# Editing a minibinder against sirohydrochlorin cobaltochelatase

The target is sirohydrochlorin cobaltochelatase from Streptomyces.

Target sequence: MLVVAVHGSTAPEAAATVGRLVRALGVPALVGHLDGQRPSLADVLARNPGATVVPLLLGDGFHRRVDIPAVARRFRCTVTDGLAEEPDVARAVHERLLAANGPGDAVVVAGAGSTRPHGNDGTRAAVRELSAAHPDIPVLDAYCAAASPTVPERGAQLENAGCRRITIAAHLLAPGRFTRALDALAAATSGVHAVSAPIADHPILARLVLNRYESVRPEVLAA

Starting minibinder: MTDEELRREFRRILRRFDFPPAEKREQEERHFRIYKRFRLSPSDAIQHFELTLEGVDREYRARR

A model of the two together, with the target as the first chain:
């Protein structure tokens, strides 16, 4: 059984986004939540012995390194690698940037932010891919929390440098508090042209989740 | 950091890549113009340069 581990959010749009991802998988899948929402990952795994857990996370934080493996061990479930630094994640971010009429004259790749070593490597991987695609403008990272520079600081820096059509490329999975903060910043900052949509419901993400699931199935490993 | 010090850092970074000399000169000049036009800090200019070159190099390797 495929179980997608998600952070959890009270935003109604987050549940709809995860629902679109699950439908796009084309196989039976369950969702387990890491943070306060039901059903919890533990509840789902208790009812589904031998499940394969795919972490739907863009960072390598506490949930990815500690929480998910601990719950999976408790119920004898397999955990795949996450999605951090996958090139196809950067492709999904890039396509959502273009759909928002980016890149404009500068791009801010906005990650959630992490204090952990390598915790922001996924956001920097997206910067790497987007910079190569748009080599004549600045493409720079910024963070919603926990790391410097913040998205407002980066936006102000670029606006002060004369940028007038800054696009924020959201390196985020689902709508929630961070996407609301980015939208508010764009509304308050005339140089910020647009904010791209989060990526969990991008078709590329469904493909990545399936690839993770298929790569560790017992039949594949036994062959 | 002076402009010449920044250019030396760009050249040091370029030594990590197997680009033709003409391509290396073009990349140095392009990114120095970005640094000046957009008034990037030296650290942002170095980060932007390094990540751009890593992405370009990855695309070349992916094509053969």
């Amino acid at each position: 059984m495929l179980v997608v581990a998600v952070h959890g959010s009270t935003a109604p749009e987050a549940a709809a986004t995860v629902g679109r991802l699950v439908r796009a998988l084309g196989v039976p899948a369950l969702v387990g939540h890491l943070d306060g929402q039901r059903p919890s990952l533990a509840d789902v795994l208790a009812r589904n012995p031998g499940a394969t857990v795919v972490p739907l996370l863009l960072g390598d934080g506490f949930h990815r390194r500690v929480d998910i493996p601990a719950v999976a061990r408790r119920f004898r479930c397999t955990v795949t690698d996450g999605l951090a630094e996958e090139p196809d994640v950067a492709r999904a971010v890039h396509e959502r940037l273009l759909a928002a009429n980016g890149p404009g004259d500068a791009v801010v790749v906005a990650g959630a932010g992490s204090t952990r070593p390598h915790g922001n490597d996924g956001t920097r991987a997206a910067v790497r891919e987007l910079s190569a695609a748009h080599p004549d403008i600045p493409v720079l990272d910024a963070y919603c929390a926990a790391a410097s520079p913040t998205v407002p600081e980066r936006g102000a820096q670029l606006e002060n440098a004369g940028c007038r059509r800054i696009t924020i490329a959201a390196h985020l999975l689902a709508p929630g508090r961070f996407t609301r903060a980015l939208d508010a910043l764009a509304a308050a900052t005339s140089g910020v042209h647009a904010v791209s949509a989060p990526i969990a419901d991008h078709p590329i993400l469904a493909r990545l989740v399936l690839n993770r699931y298929e790569s560790v199935r017992p039949e594949v490993l036994a062959a | 950091m002076t402009d010449e010090e920044l250019r030396r850092e760009f050249r040091r970074i370029l030594r990590r890549f197997d680009f033709p000399p003409a391509e290396k000169r073009e990349q140095e000049e392009r990114h120095f113009r970005i640094y000046k036009r957009f008034r990037l800090s030296p650290s942002d200019a170095i980060q932007h340069f390094e990540l751009t070159l890593e992405g370009v190099d990855r695309e070349y390797r992916a094509r053969r």

Every structure and outcome here is predicted, and none is measured.

## Helix 3 and its neighbours

The binder's Glu59 has no steady contact with the target. Is changing glutamate 59 to glutamine expected to keep, gain or lose binding? It is likely to gain a great deal, and this mutant becomes the incumbent, the design to beat.

Gln59 only grazes target Glu129 and Ala132, but binder His48 now meets target Leu140, and binder Thr52 hydrogen-bonds to target Ser131. Glutamine may ease repulsion from Glu129 while preserving size and polarity.

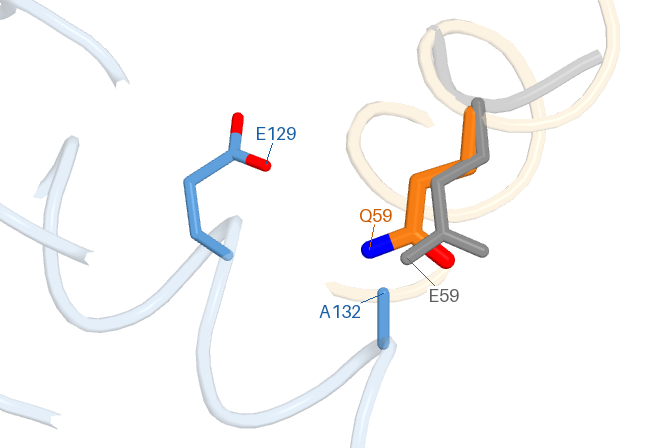
Glutamate 59 to glutamine, with the old side chain gray, the new one orange, and target Glu129 and Ala132 blue. Only one of the repeated predictions is pictured each time, with dashes for its possible hydrogen bonds; the discussion ignores those that don't recur across predictions.

Binder Leu51 rests on target Val127 and Arg128, while binder Arg58 forms a salt bridge with target Glu129. Does leucine 51 to alanine plus arginine 58 to glutamine make a stronger binder, a weaker one, or no change? A much weaker one, by prediction.

No reliable bound arrangement emerges. Lost hydrophobic bulk, lost charge or both could be responsible.

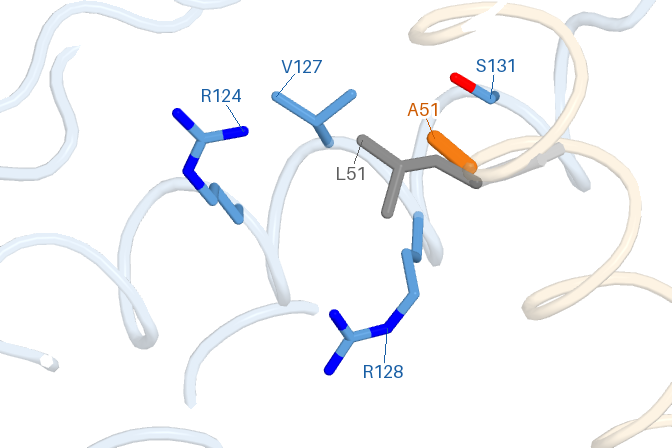
Leucine 51 to alanine, near target Arg124, Val127, Arg128 and Ser131.

On helix 2, binder Ile34 lies against target Asp136 and Pro138. What is the call on isoleucine 34 to valine: keep, cut or indifferent? Cut, because predicted binding worsens.

Valine touches the same residues, but hydrogen bonds from binder Gln47 to target Asp141 and binder Thr52 to target Ser131 disappear. The smaller side chain may let the helices settle differently.

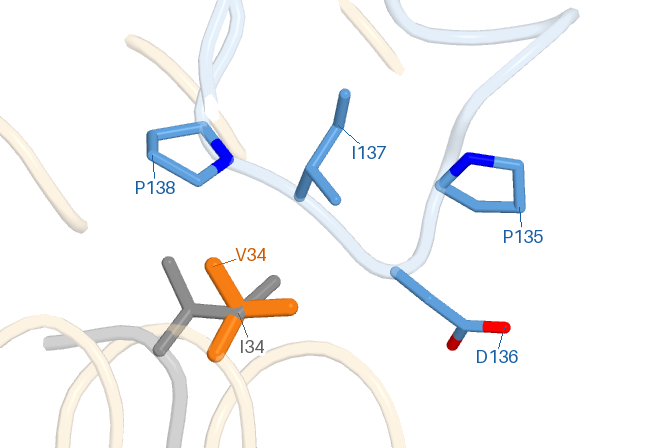
Isoleucine 34 to valine, beside target Asp136 and Pro138.

Binder His48 contacts target Pro138, Val139 and Leu140, and hydrogen-bonds to the Val139 backbone. Should we expect histidine 48 to isoleucine to keep, gain or lose binding? The predicted loss is large.

The binder can no longer be placed with confidence. Isoleucine's side chain cannot hydrogen-bond, so it probably leaves that target backbone without a partner.

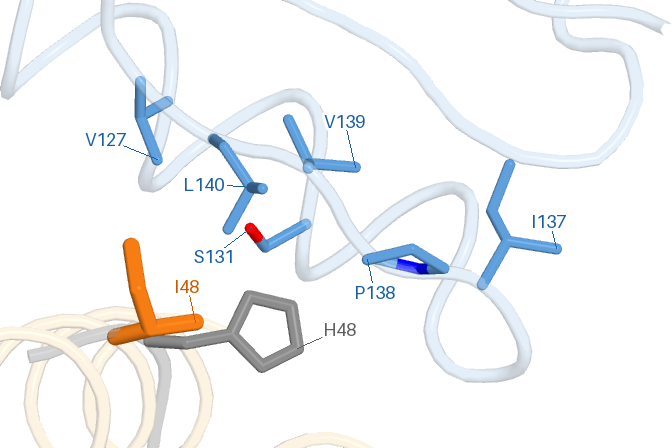
Histidine 48 to isoleucine, with target Pro138, Val139 and Leu140.

## The loop and the edges of the interface

The binder's loop residue Phe38 sits against target Pro138 and Cys163, and its Leu51 against target Val127 and Arg128. Where does phenylalanine 38 to histidine with leucine 51 to aspartate belong: stronger, weaker or unchanged? It is predicted to be far weaker.

The mutant yields no trustworthy complex. Both edits put polar groups into hydrophobic contacts, where shedding water is probably costly, but their effects cannot be separated.

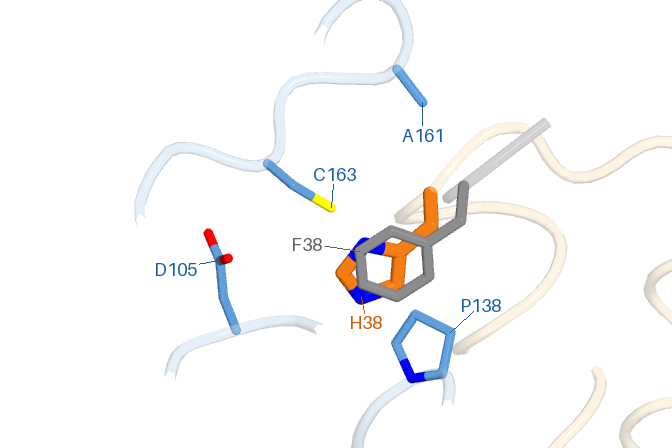
Phenylalanine 38 to histidine, among target Asp105, Pro138, Ala161 and Cys163.

Binder Gln59 lightly brushes target Glu129 and Ala132. Is glutamine 59 to phenylalanine one to keep, cut or shrug at? Cut, as computed binding falls sharply.

The binder's position becomes uncertain. Phenylalanine is uncharged too, so neutrality alone seems insufficient, and a bulky ring may suit this polar edge poorly.

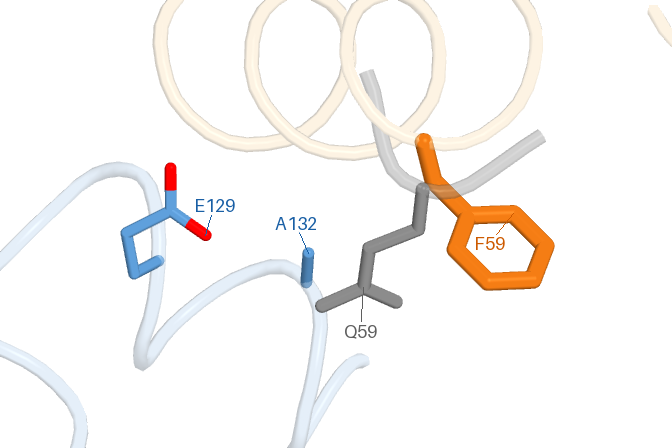
Glutamine 59 to phenylalanine, near target Glu129 and Ala132.

In the loop, binder Leu40 just reaches target Leu140 and Gln157. Will leucine 40 to tryptophan keep, gain or lose binding? It is likely to lose heavily.

There is no dependable structure to inspect, though the large indole ring may simply lack room. A light contact need not mean an empty pocket.

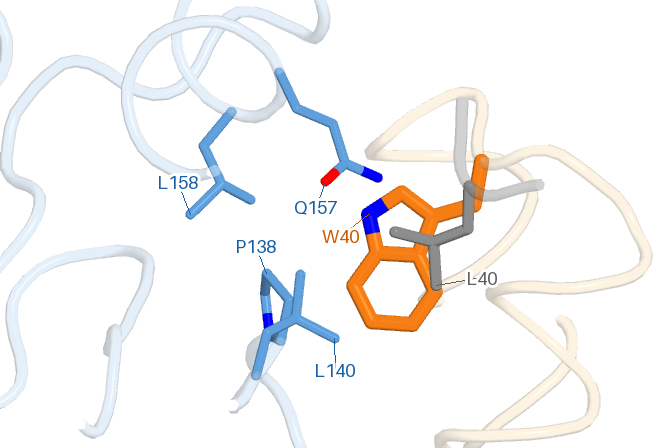
Leucine 40 to tryptophan, with target Pro138, Leu140, Gln157 and Leu158.

## Around the target's aspartates

Binder Arg30 leans on target Pro135 and pairs with the charge of target Asp136. Does arginine 30 to lysine sort as stronger, weaker or no change? Weaker, according to the prediction.

Lysine retains the salt bridge but loses the proline contact, and binder Thr52 loses its hydrogen bond to target Ser131. Arginine's broad, flat tip seems to supply packing as well as charge.

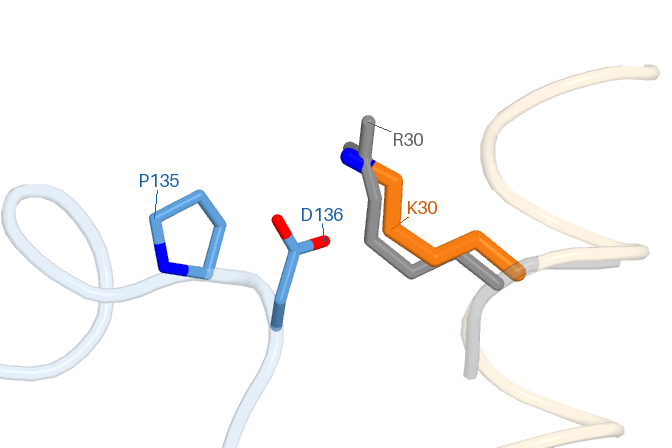
Arginine 30 to lysine, beside target Pro135 and Asp136.

On helix 3, binder Gln47 hydrogen-bonds to target Asp141. Keep, cut or indifferent for glutamine 47 to aspartate? Keep: predicted binding improves, and the new incumbent carries both Asp47 and Gln59.

Asp47 trades the hydrogen bond for a salt bridge with target Arg124. That attraction apparently outweighs repulsion from nearby Asp141.

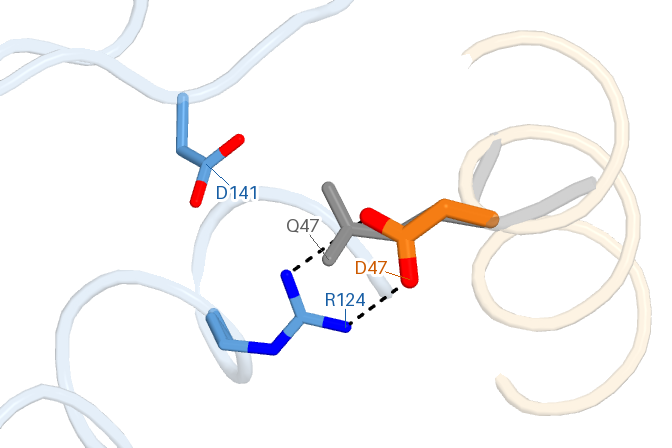
Glutamine 47 to aspartate, with target Arg124 and Asp141.

## Along the target's helix

Binder Leu51 covers target Val127 and Arg128. Is leucine 51 to asparagine likely to keep, gain or lose binding? A steep loss is expected.

Asparagine reaches both residues, but binder Ile34 leaves target Pro138, and the hydrogen bond from binder Thr52 to target Ser131 breaks. A polar amide is probably a poor match for valine and the carbon stem of arginine.

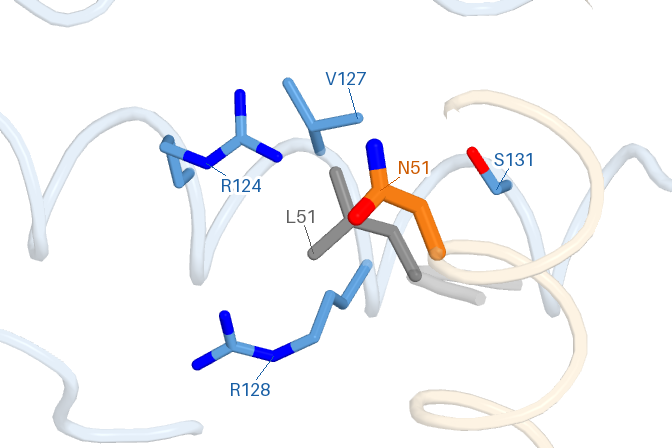
Leucine 51 to asparagine, against target Val127 and Arg128.

Binder Val56 nestles against target Ala132. Which bin fits valine 56 to arginine: stronger, weaker or unchanged? Modelled binding is weaker.

Arginine only skims the alanine, whose methyl group probably favors a compact hydrophobic partner.

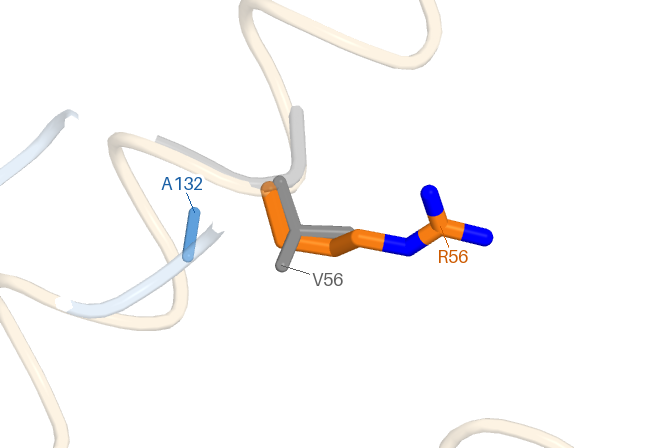
Valine 56 to arginine, next to target Ala132.

Back where binder Leu51 meets target Val127 and Arg128, is leucine 51 to valine a keep, a cut or neither? A cut, with much worse predicted binding.

Valine holds both contacts, but binder Glu54 loses its salt bridge to target Arg128. Together with the other edits here, this suggests that leucine's reach and shape matter alongside its hydrophobicity. Valine is also less comfortable in helices.

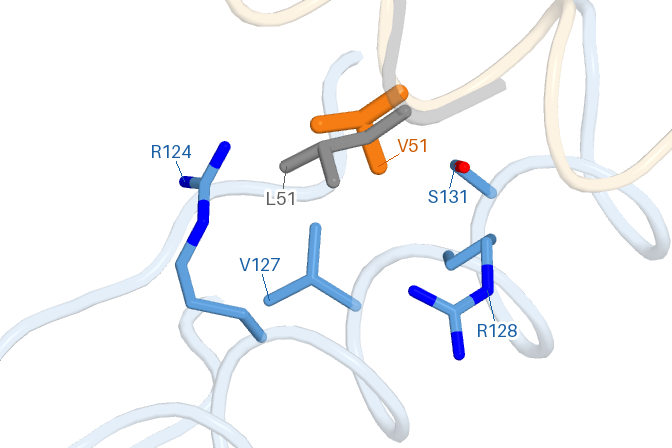
Leucine 51 to valine, against target Val127 and Arg128.

## The outer salt bridges and the loop

Binder Arg30 touches target Pro135 and bridges to target Asp136, while binder Glu54 pairs with target Arg128. Would arginine 30 to methionine plus glutamate 54 to histidine keep, gain or lose binding? The prediction is a large loss.

Met30 still touches Pro135, and His54 touches Arg128, but both salt bridges vanish. Binder Ile34, Asp44 and His48 also lose contacts. The missing charge pairs are a plausible cause, though neither edit can be blamed alone.

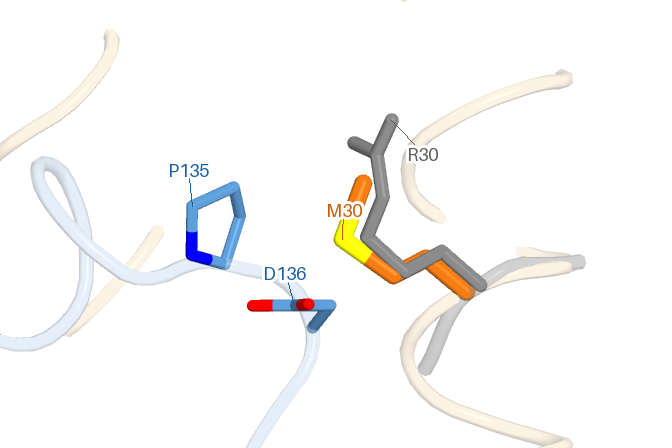
Arginine 30 to methionine, beside target Pro135 and Asp136.

On helix 3, binder Asp44 forms a salt bridge with target Arg154 and a hydrogen bond with target Gln157. Does aspartate 44 to asparagine come out stronger, weaker or the same? Far weaker, as computed.

No convincing docked structure appears. Asparagine has nearly the same shape, which points to the negative charge as the important feature.

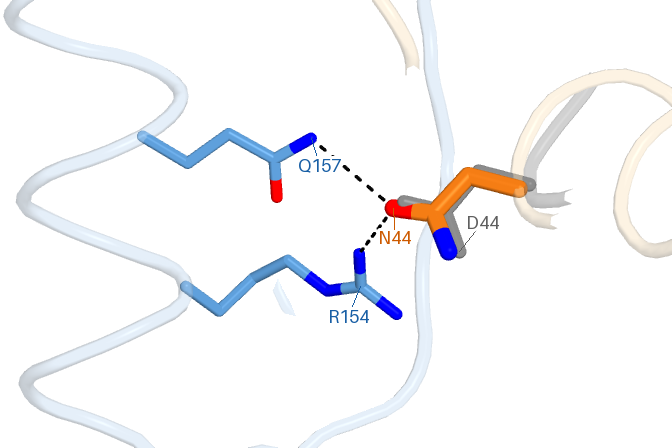
Aspartate 44 to asparagine, with target Arg154 and Gln157.

Binder Gln27, on helix 2, has no lasting target contact, while the loop's Arg39 hydrogen-bonds to the backbone of target Asn160. What is the call on glutamine 27 to histidine with arginine 39 to proline: keep, cut or indifferent? Keep, since predicted binding improves, and both edits join the incumbent.

His27 also lacks a steady partner, while Pro39 and binder Phe38 settle against target Ala161. Binder Arg30 exchanges its salt bridge with target Asp136 for packing there and a hydrogen bond to the backbone of target Pro135. Proline may stiffen the loop helpfully, but neither edit is tested alone.

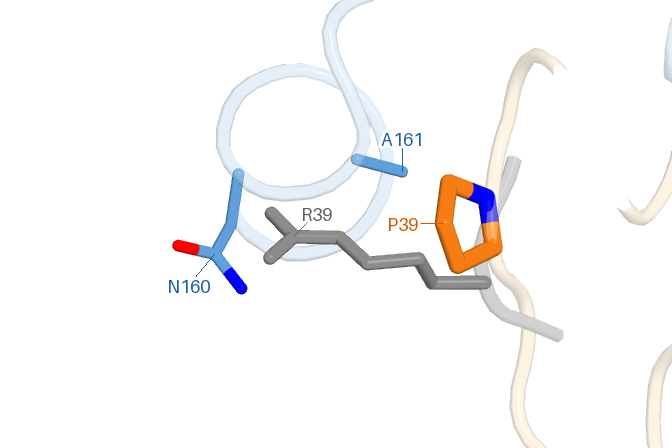
Arginine 39 to proline, near target Asn160 and Ala161.

## The whole interface

The best design combines glutamine 27 to histidine, arginine 39 to proline, glutamine 47 to aspartate and glutamate 59 to glutamine. It is predicted to bind far better than the start, with a confidently modelled interface in which binder Gln59 hydrogen-bonds to target Glu129.

Final sequence: MTDEELRREFRRILRRFDFPPAEKREHEERHFRIYKRFPLSPSDAIDHFELTLEGVDRQYRARR

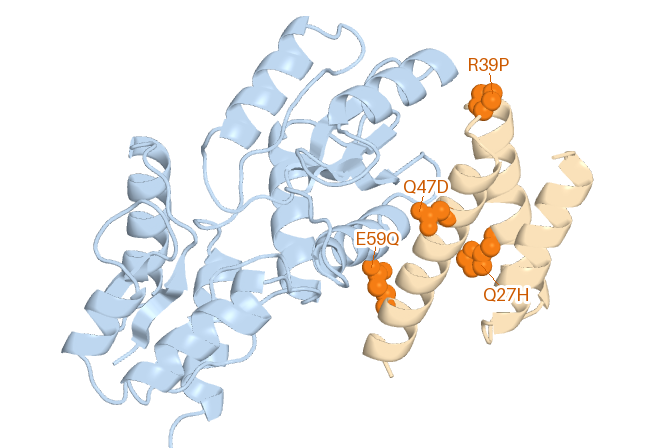
The final complex, with the target pale blue, the binder pale orange and the changed side chains as orange spheres.

At the binder's centre, the predictions favor leucine at 51 against target Val127 and Arg128, histidine at 48 to hydrogen-bond with the target backbone, and hydrophobic support from Ile34 and Val56. Around these, they favor acidic side chains at 44, 47 and probably 54, facing target Arg154, Arg124 and Arg128 respectively, plus arginine at 30 and a neutral, polar residue at 59. The binder's Phe38, Pro39 and Arg58 also contact the target, though their individual contributions remain untested.

The predictions argue against shortening the hydrophobic contacts or making them polar, removing the charge at 44, and placing bulky aromatic rings at 40 or 59.